# Fitting a nanobody to an HPt domain

A histidine sits in a loop among the helices of an HPt domain-containing protein from Bdellovibrio bacteriovorus, the target here. A 125-residue nanobody meets it and the surrounding surface, mostly through the CDR3 loop. Every structure and binding effect described below is predicted by computation, not measured.

Target sequence, possibly one domain of the protein: MNKLDFKEVLDRNFLGDWDLFKIVTDTFCDTVPGQLGDLKAAIASRQNKRIKETAHKLKGSVAHFHHLDPVTTAKSIEEQWQNPNYPEIEASFIRLNGEILTLMADLKTICSAK

Starting nanobody: QVQLVESGGGSVQAGGSLRLSCAASGYTSRFYLVGWFRQAPGKEREGVAALRVEDGSTYYADSVKGRFTVSLDNAKNTVYLQMNSLKPEDTALYYCAAVRSEYIDWDESEFYLYWGQGTQVTVSA

The predicted pose of the binder on its target:
Amino acid sequence: MNKLDFKEVLDRNFLGDWDLFKIVTDTFCDTVPGQLGDLKAAIASRQNKRIKETAHKLKGSVAHFHHLDPVTTAKSIEEQWQNPNYPEIEASFIRLNGEILTLMADLKTICSAK
Amino acid sequence: QVQLVESGGGSVQAGGSLRLSCAASGYTSRFYLVGWFRQAPGKEREGVAALRVEDGSTYYADSVKGRFTVSLDNAKNTVYLQMNSLKPEDTALYYCAAVRSEYIDWDESEFYLYWGQGTQVTVSA
């Protein structure tokens, strides 16, 4: 995953508003582990509508940080919900999980360095 | 430090029209979506209409389709909601909202980052 360009994200998606960026980042880091768990459980139990819903929520949650990789990965899982290829979805989940954990670490570093 | 300022709300009889405006300070050309949401007392906030800034695509809730029109005046950095054939069920507090982030669905209020204070629309029977 490409390294997060903090200034570009702040300027483009948050219009330079550090306080908003911090609030959204804190909320993301607090809630997204649960969202990943929900998607994993939905995939494991083959609950197609829940896969769509949880992948869609993850897609929205990561969209603010200008990272195309996790948005694209979450979108690909969401789109398959009516006729899923479960091996592909499982591989995509592993990739998404890694992409999001990297994003969280980068965001925490940026918020600490200020 | 983006501000969204709604105007144009008020009271009108059923069948009447109102035009809401949403003026954004400084950054309207940089938004991905600008939309209108409404909330009646005791109800959840719902999407009404939205416009994708890049290409002008418009989106509407089924309950307002054909009666409401969203538009953008690029020169004034202002988004409008023209509301025609108003009904009592349209009574609500109307909010302008915007987001810069792509891949957000137009009616998902939880993902919009910038919000106005709201303008009241009241439609009498």

Numbering is sequential along each chain, with no antibody scheme. The loop histidine is the target's H64. Each round makes one nanobody edit and compares it with the current lead, initially the starting design.

## CDR3 against the target's helices

Round 1. The nanobody's L113, in CDR3, rests against the target's F14, L20 and H64. What does L113F do?

Prediction: It comes out behind, and the edit is dropped. The model cannot place this variant with confidence, so its contacts are unknown. A rigid ring may fit poorly where leucine sits.

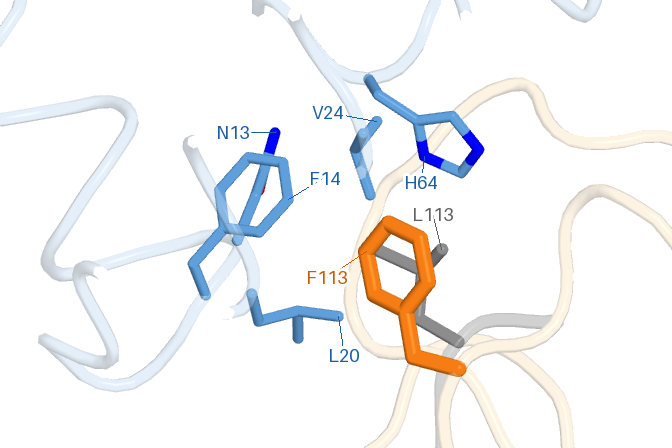
L113F near target N13, F14, L20, V24 and H64, with the old side chain gray, the new one orange and target residues blue. Here and below, any dashes link polar atoms that lie close in one sampled model; only those that persist from model to model count as bonds in the text.

Round 2. D105 in CDR3 only grazes the target's H56. How does D105L fare?

Prediction: The variant falls behind the current lead. Leucine does settle against H56, but the added contact brings no benefit. This position may prefer a polar side chain.

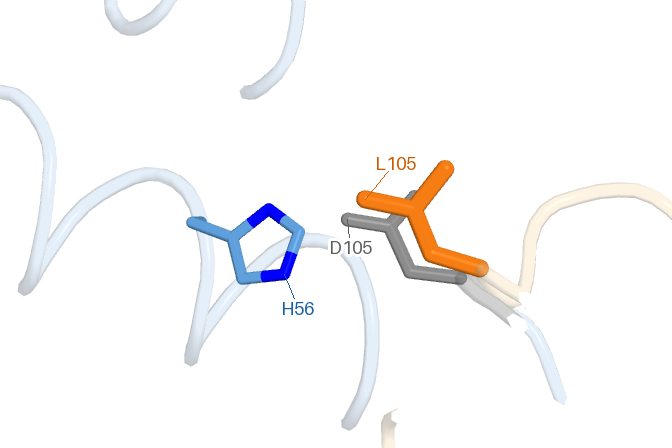
D105L beside target H56.

Round 3. F111 in CDR3 lies over the target's helical G60. What follows from enlarging its ring with F111W?

Prediction: The two come out level, so phenylalanine stays. Tryptophan covers G60 and S61, and its backbone hydrogen-bonds to H64. Glycine's lack of a side chain probably leaves room for the larger ring.

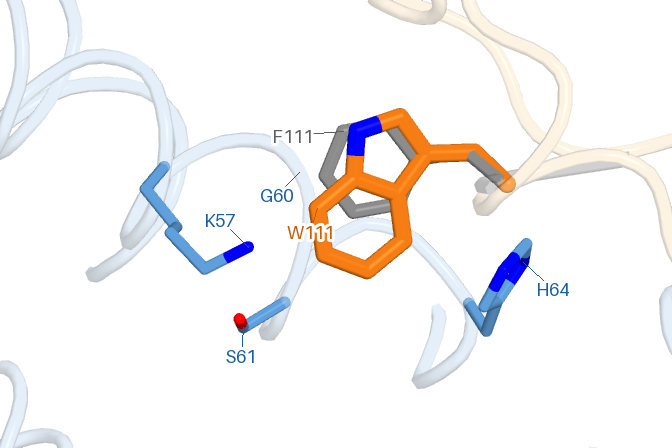
F111W with target K57, G60, S61 and H64.

Round 4. What if the same ring over G60 gives way to a small acid, in F111D?

Prediction: Again the result is about even, and the lead stands. Aspartate touches G60 and makes the backbone hydrogen bond to H64, while the nanobody's E108 loses its hydrogen bond to target H56. Such different side chains faring alike suggests a permissive position.

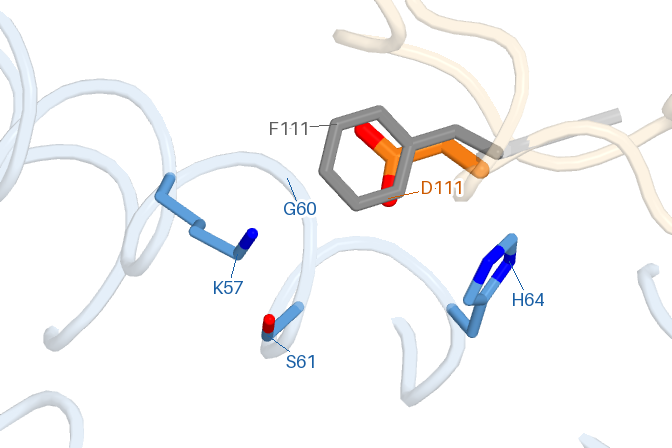
F111D with target K57, G60, S61 and H64.

Round 5. Y103 in CDR3 leans on the target's V71. Does Y103H change anything?

Prediction: It comes out neither ahead nor behind, and tyrosine remains. Histidine touches the target's K59 as well as V71, and the nanobody's F111 reaches target S61. A smaller flat ring seems an adequate substitute.

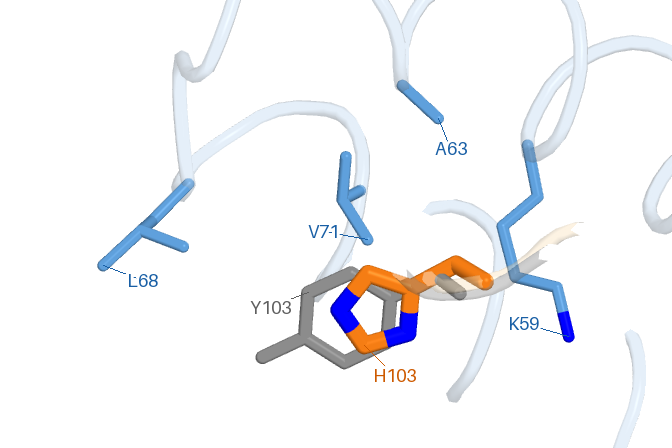
Y103H among target K59, A63, L68 and V71.

## Around the target's L15 and H64

Round 6. Y27 in CDR1 touches L15, a hydrophobic residue in a target loop. Where does Y27R land?

Prediction: It runs even with the lead and is not kept. Arginine finds no lasting contact with the target. The tyrosine may be dispensable because the nanobody's V2, R30 and Y114 also touch L15 in the lead.

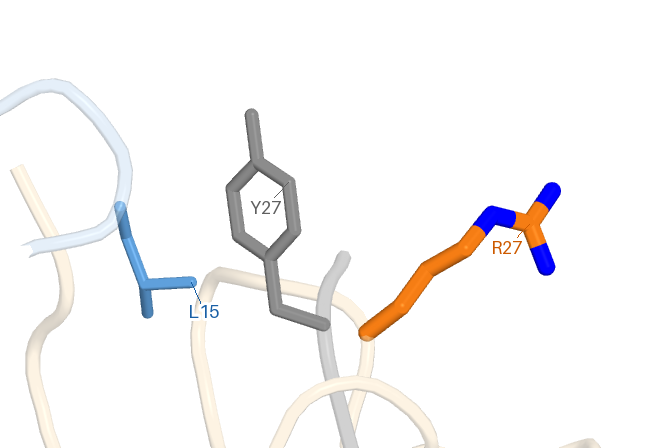
Y27R beside target L15.

Round 7. S101 in CDR3 nestles against the target's A63 and H64 and hydrogen-bonds to H64. What is the effect of S101Y?

Prediction: Tyrosine puts the design behind, so serine stays. No reliable bound arrangement emerges. Both residues carry a hydroxyl, but tyrosine holds it at the end of a ring that is probably too bulky here.

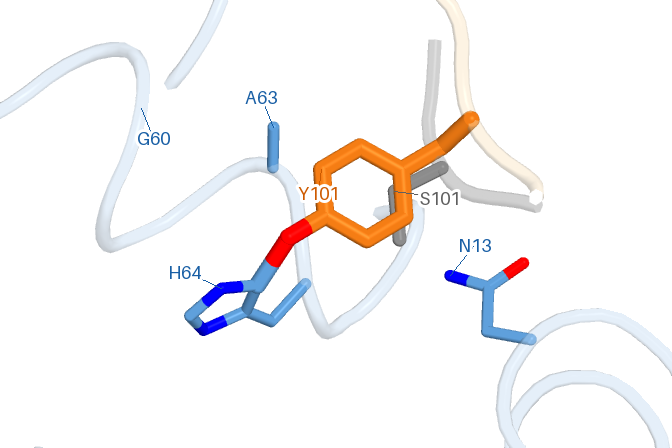
S101Y with target N13, G60, A63 and H64.

Round 8. R30 in CDR1 also lies against the target's L15. How does R30K, which keeps the positive charge, compare?

Prediction: Little separates the two, and arginine remains. Lysine has no persistent target contact, suggesting that this touch on L15 contributes little.

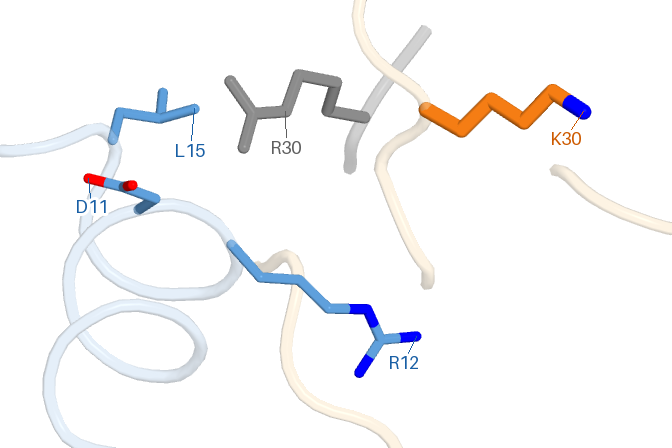
R30K near target D11, R12 and L15.

## The F14 and L20 patch and its edges

Round 9. The nanobody's L113 sits among target F14, L20 and H64. What does L113H bring?

Prediction: It comes out far behind and is discarded. Its placement on the target is too uncertain to read contacts from. A polar ring is plausibly a poor partner for the greasy F14 and L20.

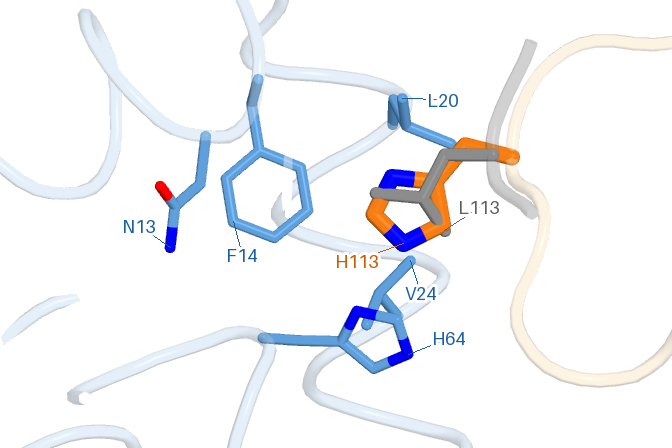
L113H with target N13, F14, L20, V24 and H64.

Round 10. How does L113I, which shifts the branch point of that side chain, fare in the same spot?

Prediction: This one holds level, and the lead keeps leucine. Isoleucine touches F14 and L20, though not H64. Matching leucine's size and hydrophobic character seems to be enough.

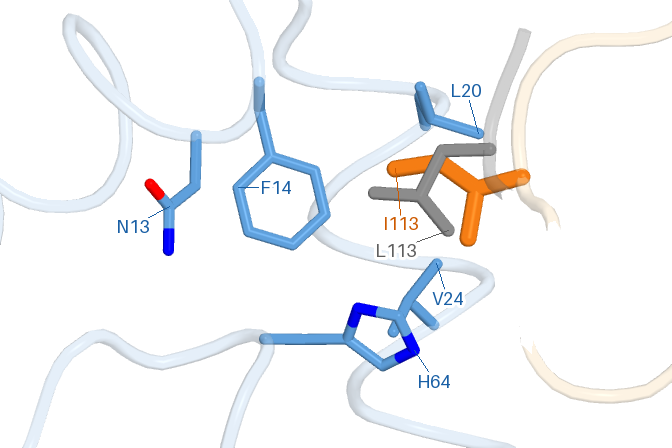
L113I with target N13, F14, L20, V24 and H64.

Round 11. Y114 in CDR3 lies against the target's L15 and L20 and hydrogen-bonds to the backbone of F14. What happens when Y114F removes its hydroxyl?

Prediction: The variant comes out ahead and becomes the current lead. The hydrogen bond is gone, and the ring now touches F14 along with L15 and L20. A wholly nonpolar ring probably suits this patch better, since a hydroxyl must give up water to enter it.

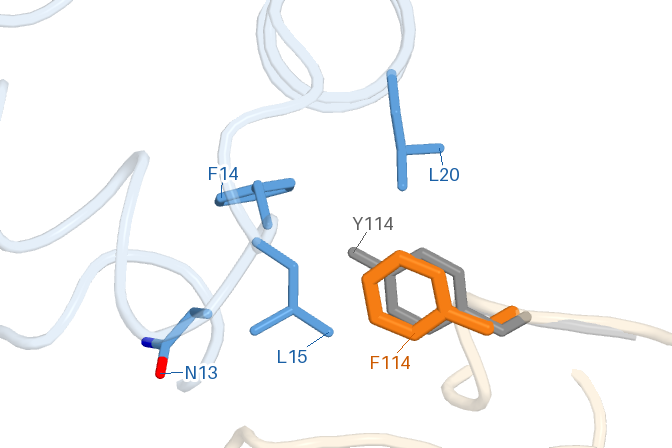
Y114F against target N13, F14, L15 and L20.

Round 12. In the lead carrying Y114F, the nanobody's R30 has no stable target contact. What does R30K do in this setting?

Prediction: The designs are roughly tied, and arginine stays. Lysine does not engage the target either, so the swap appears to alter little at the interface.

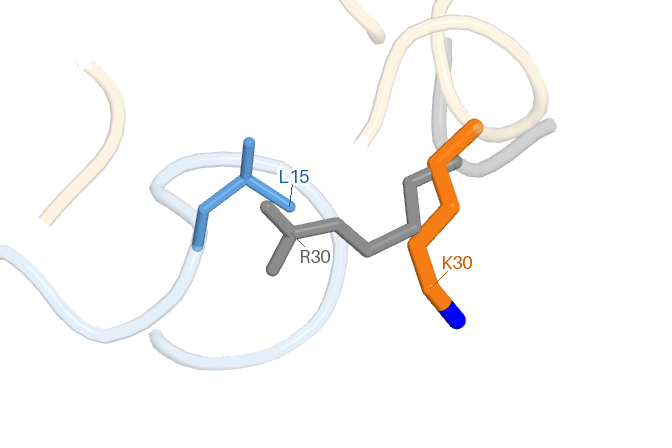
R30K near target L15.

Round 13. The nanobody's L113 now touches target F14 and H64. How does the unbranched side chain of L113M compare?

Prediction: It trails the lead by a wide margin. Methionine keeps the same partners, while the nanobody's I104 and F111 gain contact with target G60 and S61, respectively. These contacts do not explain the drop, though a flexible chain may fill the space less snugly.

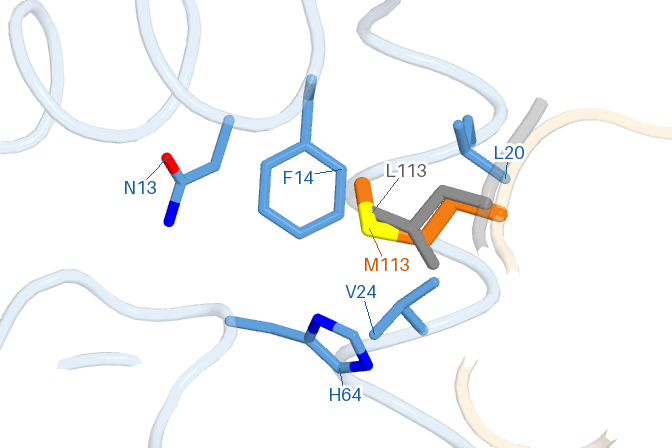
L113M with target N13, F14, L20, V24 and H64.

Round 14. What comes of shrinking that leucine beside F14 and H64 with L113T?

Prediction: Threonine leaves the design far behind. It touches F14 and L20 but not H64, and the nanobody's S101 loses its contact and hydrogen bond with H64. Threonine branches like isoleucine, so its smaller size and polar hydroxyl are the likelier problems.

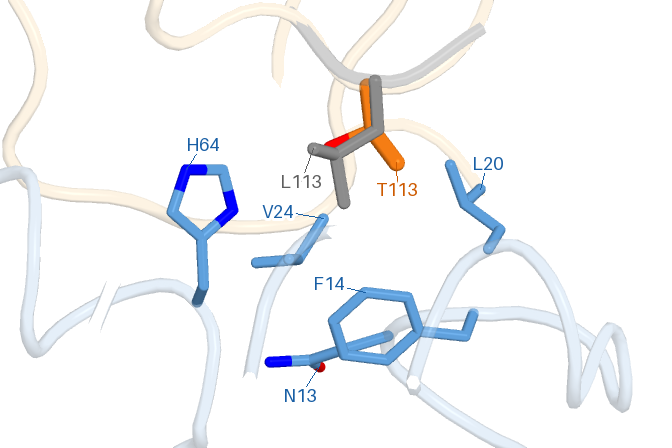
L113T with target N13, F14, L20, V24 and H64.

Round 15. With F114 as its neighbor, L113 still meets target F14 and H64. How does L113F fare on this lead?

Prediction: It comes out far behind, and leucine is retained. The ring reaches target F14, L20, V24 and H64, and the nanobody's F111 also touches H64. Broader contact need not mean a better fit, and the extra bulk may strain the loop.

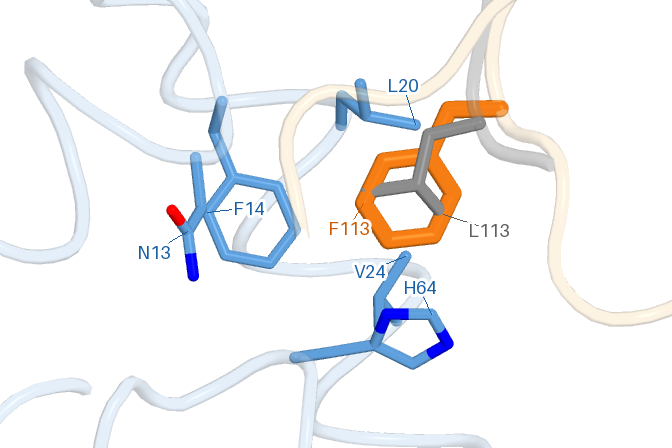
L113F beside target N13, F14, L20, V24 and H64.

## CDR3 and the target's charged rim

Round 16. The nanobody's Y103 touches target K59 and V71 in the current lead. What is the outcome of Y103R?

Prediction: Arginine comes out behind and is not adopted. It keeps the contact with V71 but not K59. Unlike tyrosine or the mostly neutral histidine, it brings a full positive charge near that lysine, which may be the cost.

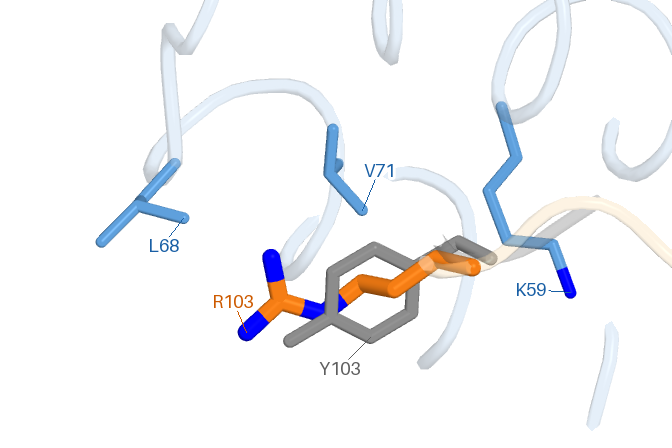
Y103R near target K59, L68 and V71.

Round 17. R100 in CDR3 lies against the target's R12 and N13, with its charge close to that of R12. What does trimming it with R100A do?

Prediction: The edit moves the design ahead, and the new lead carries both R100A and Y114F. Alanine touches only N13. The nanobody's R30 gains a hydrogen bond to the backbone of target D11, while Y103 reaches target L68 and L113 regains target L20. Removing repulsion, bulk or both probably lets the loops settle better.

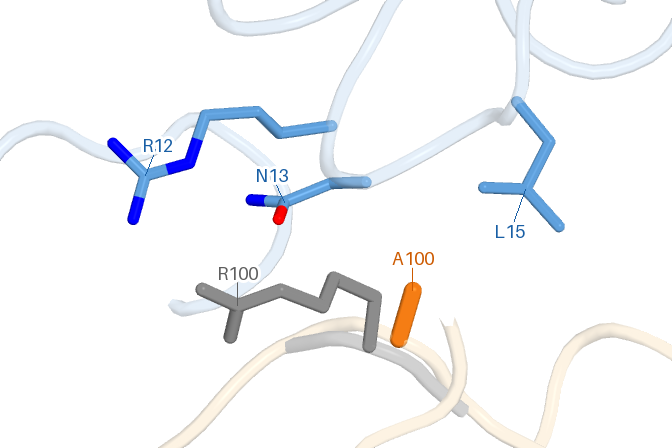
R100A with target R12, N13 and L15.

Round 18. V99 in CDR3 just brushes the target's H64. How does V99Y turn out?

Prediction: It lands far behind, so valine stays. Tyrosine presses against H64 and hydrogen-bonds to it, and the nanobody's Y103 gains target A63. However, S101 loses its hold on H64, and L113 loses target L20. The large ring seems to displace a better arrangement.

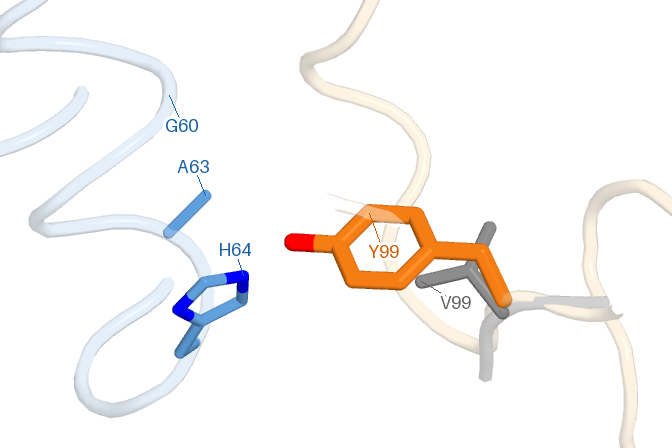
V99Y with target G60, A63 and H64.

Round 19. E110 in CDR3 forms a salt bridge with target K57 in the starting design, but hardly meets it in the current lead. What does removing the charge with E110Q do?

Prediction: The comparison is about even, and glutamate stays. Glutamine makes no consistent target contact, while the nanobody's D105 gains a hydrogen bond to target H56. The charge pairing appears to matter little in this lead.

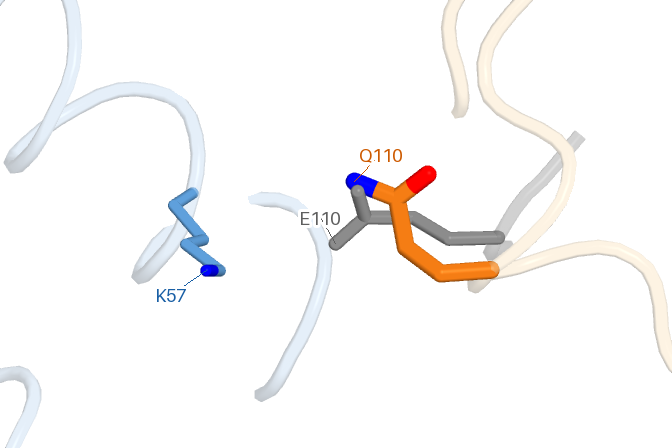
E110Q near target K57.

## The whole interface

The best design overall is the one from round 17, carrying Y114F and R100A. It comes out far ahead of the start in the prediction, and its modelled interface is moderately confident.

Final nanobody: QVQLVESGGGSVQAGGSLRLSCAASGYTSRFYLVGWFRQAPGKEREGVAALRVEDGSTYYADSVKGRFTVSLDNAKNTVYLQMNSLKPEDTALYYCAAVASEYIDWDESEFYLFWGQGTQVTVSA

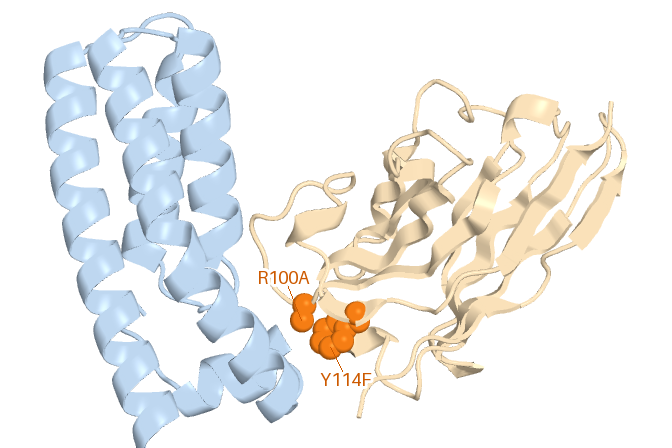
The final complex, with the target pale blue, the nanobody pale orange and the side chains that differ from the start as orange spheres.

## What this target wants from a binder

The predictions favor closely fitted nonpolar side chains on the target's F14, L15 and L20. At nanobody position 114, that means phenylalanine over tyrosine, even at the price of a hydrogen bond. Position 113 wants a branched aliphatic residue: leucine, or isoleucine, which is tested only on the starting design. Phenylalanine, histidine, methionine and threonine all fall behind there.

Around the target's H64, the predictions favor small residues: the nanobody's S101 as hydrogen-bond partner and V99 nearby. Avoid tyrosine at either position. Facing target R12, position 100 does better with alanine than arginine. Near target K59, L68 and V71, position 103 accepts tyrosine or histidine, while arginine is disfavored. Beside target H56, position 105 prefers aspartate to leucine.

Nanobody positions 27, 30, 110 and 111 tolerate the edits tried, although R30 forms a salt bridge with target D11 in the final design and is not retested there. Overall, the predictions favor a snug hydrophobic fit, an uncrowded H64 and no positive charge against the target's R12 or K59.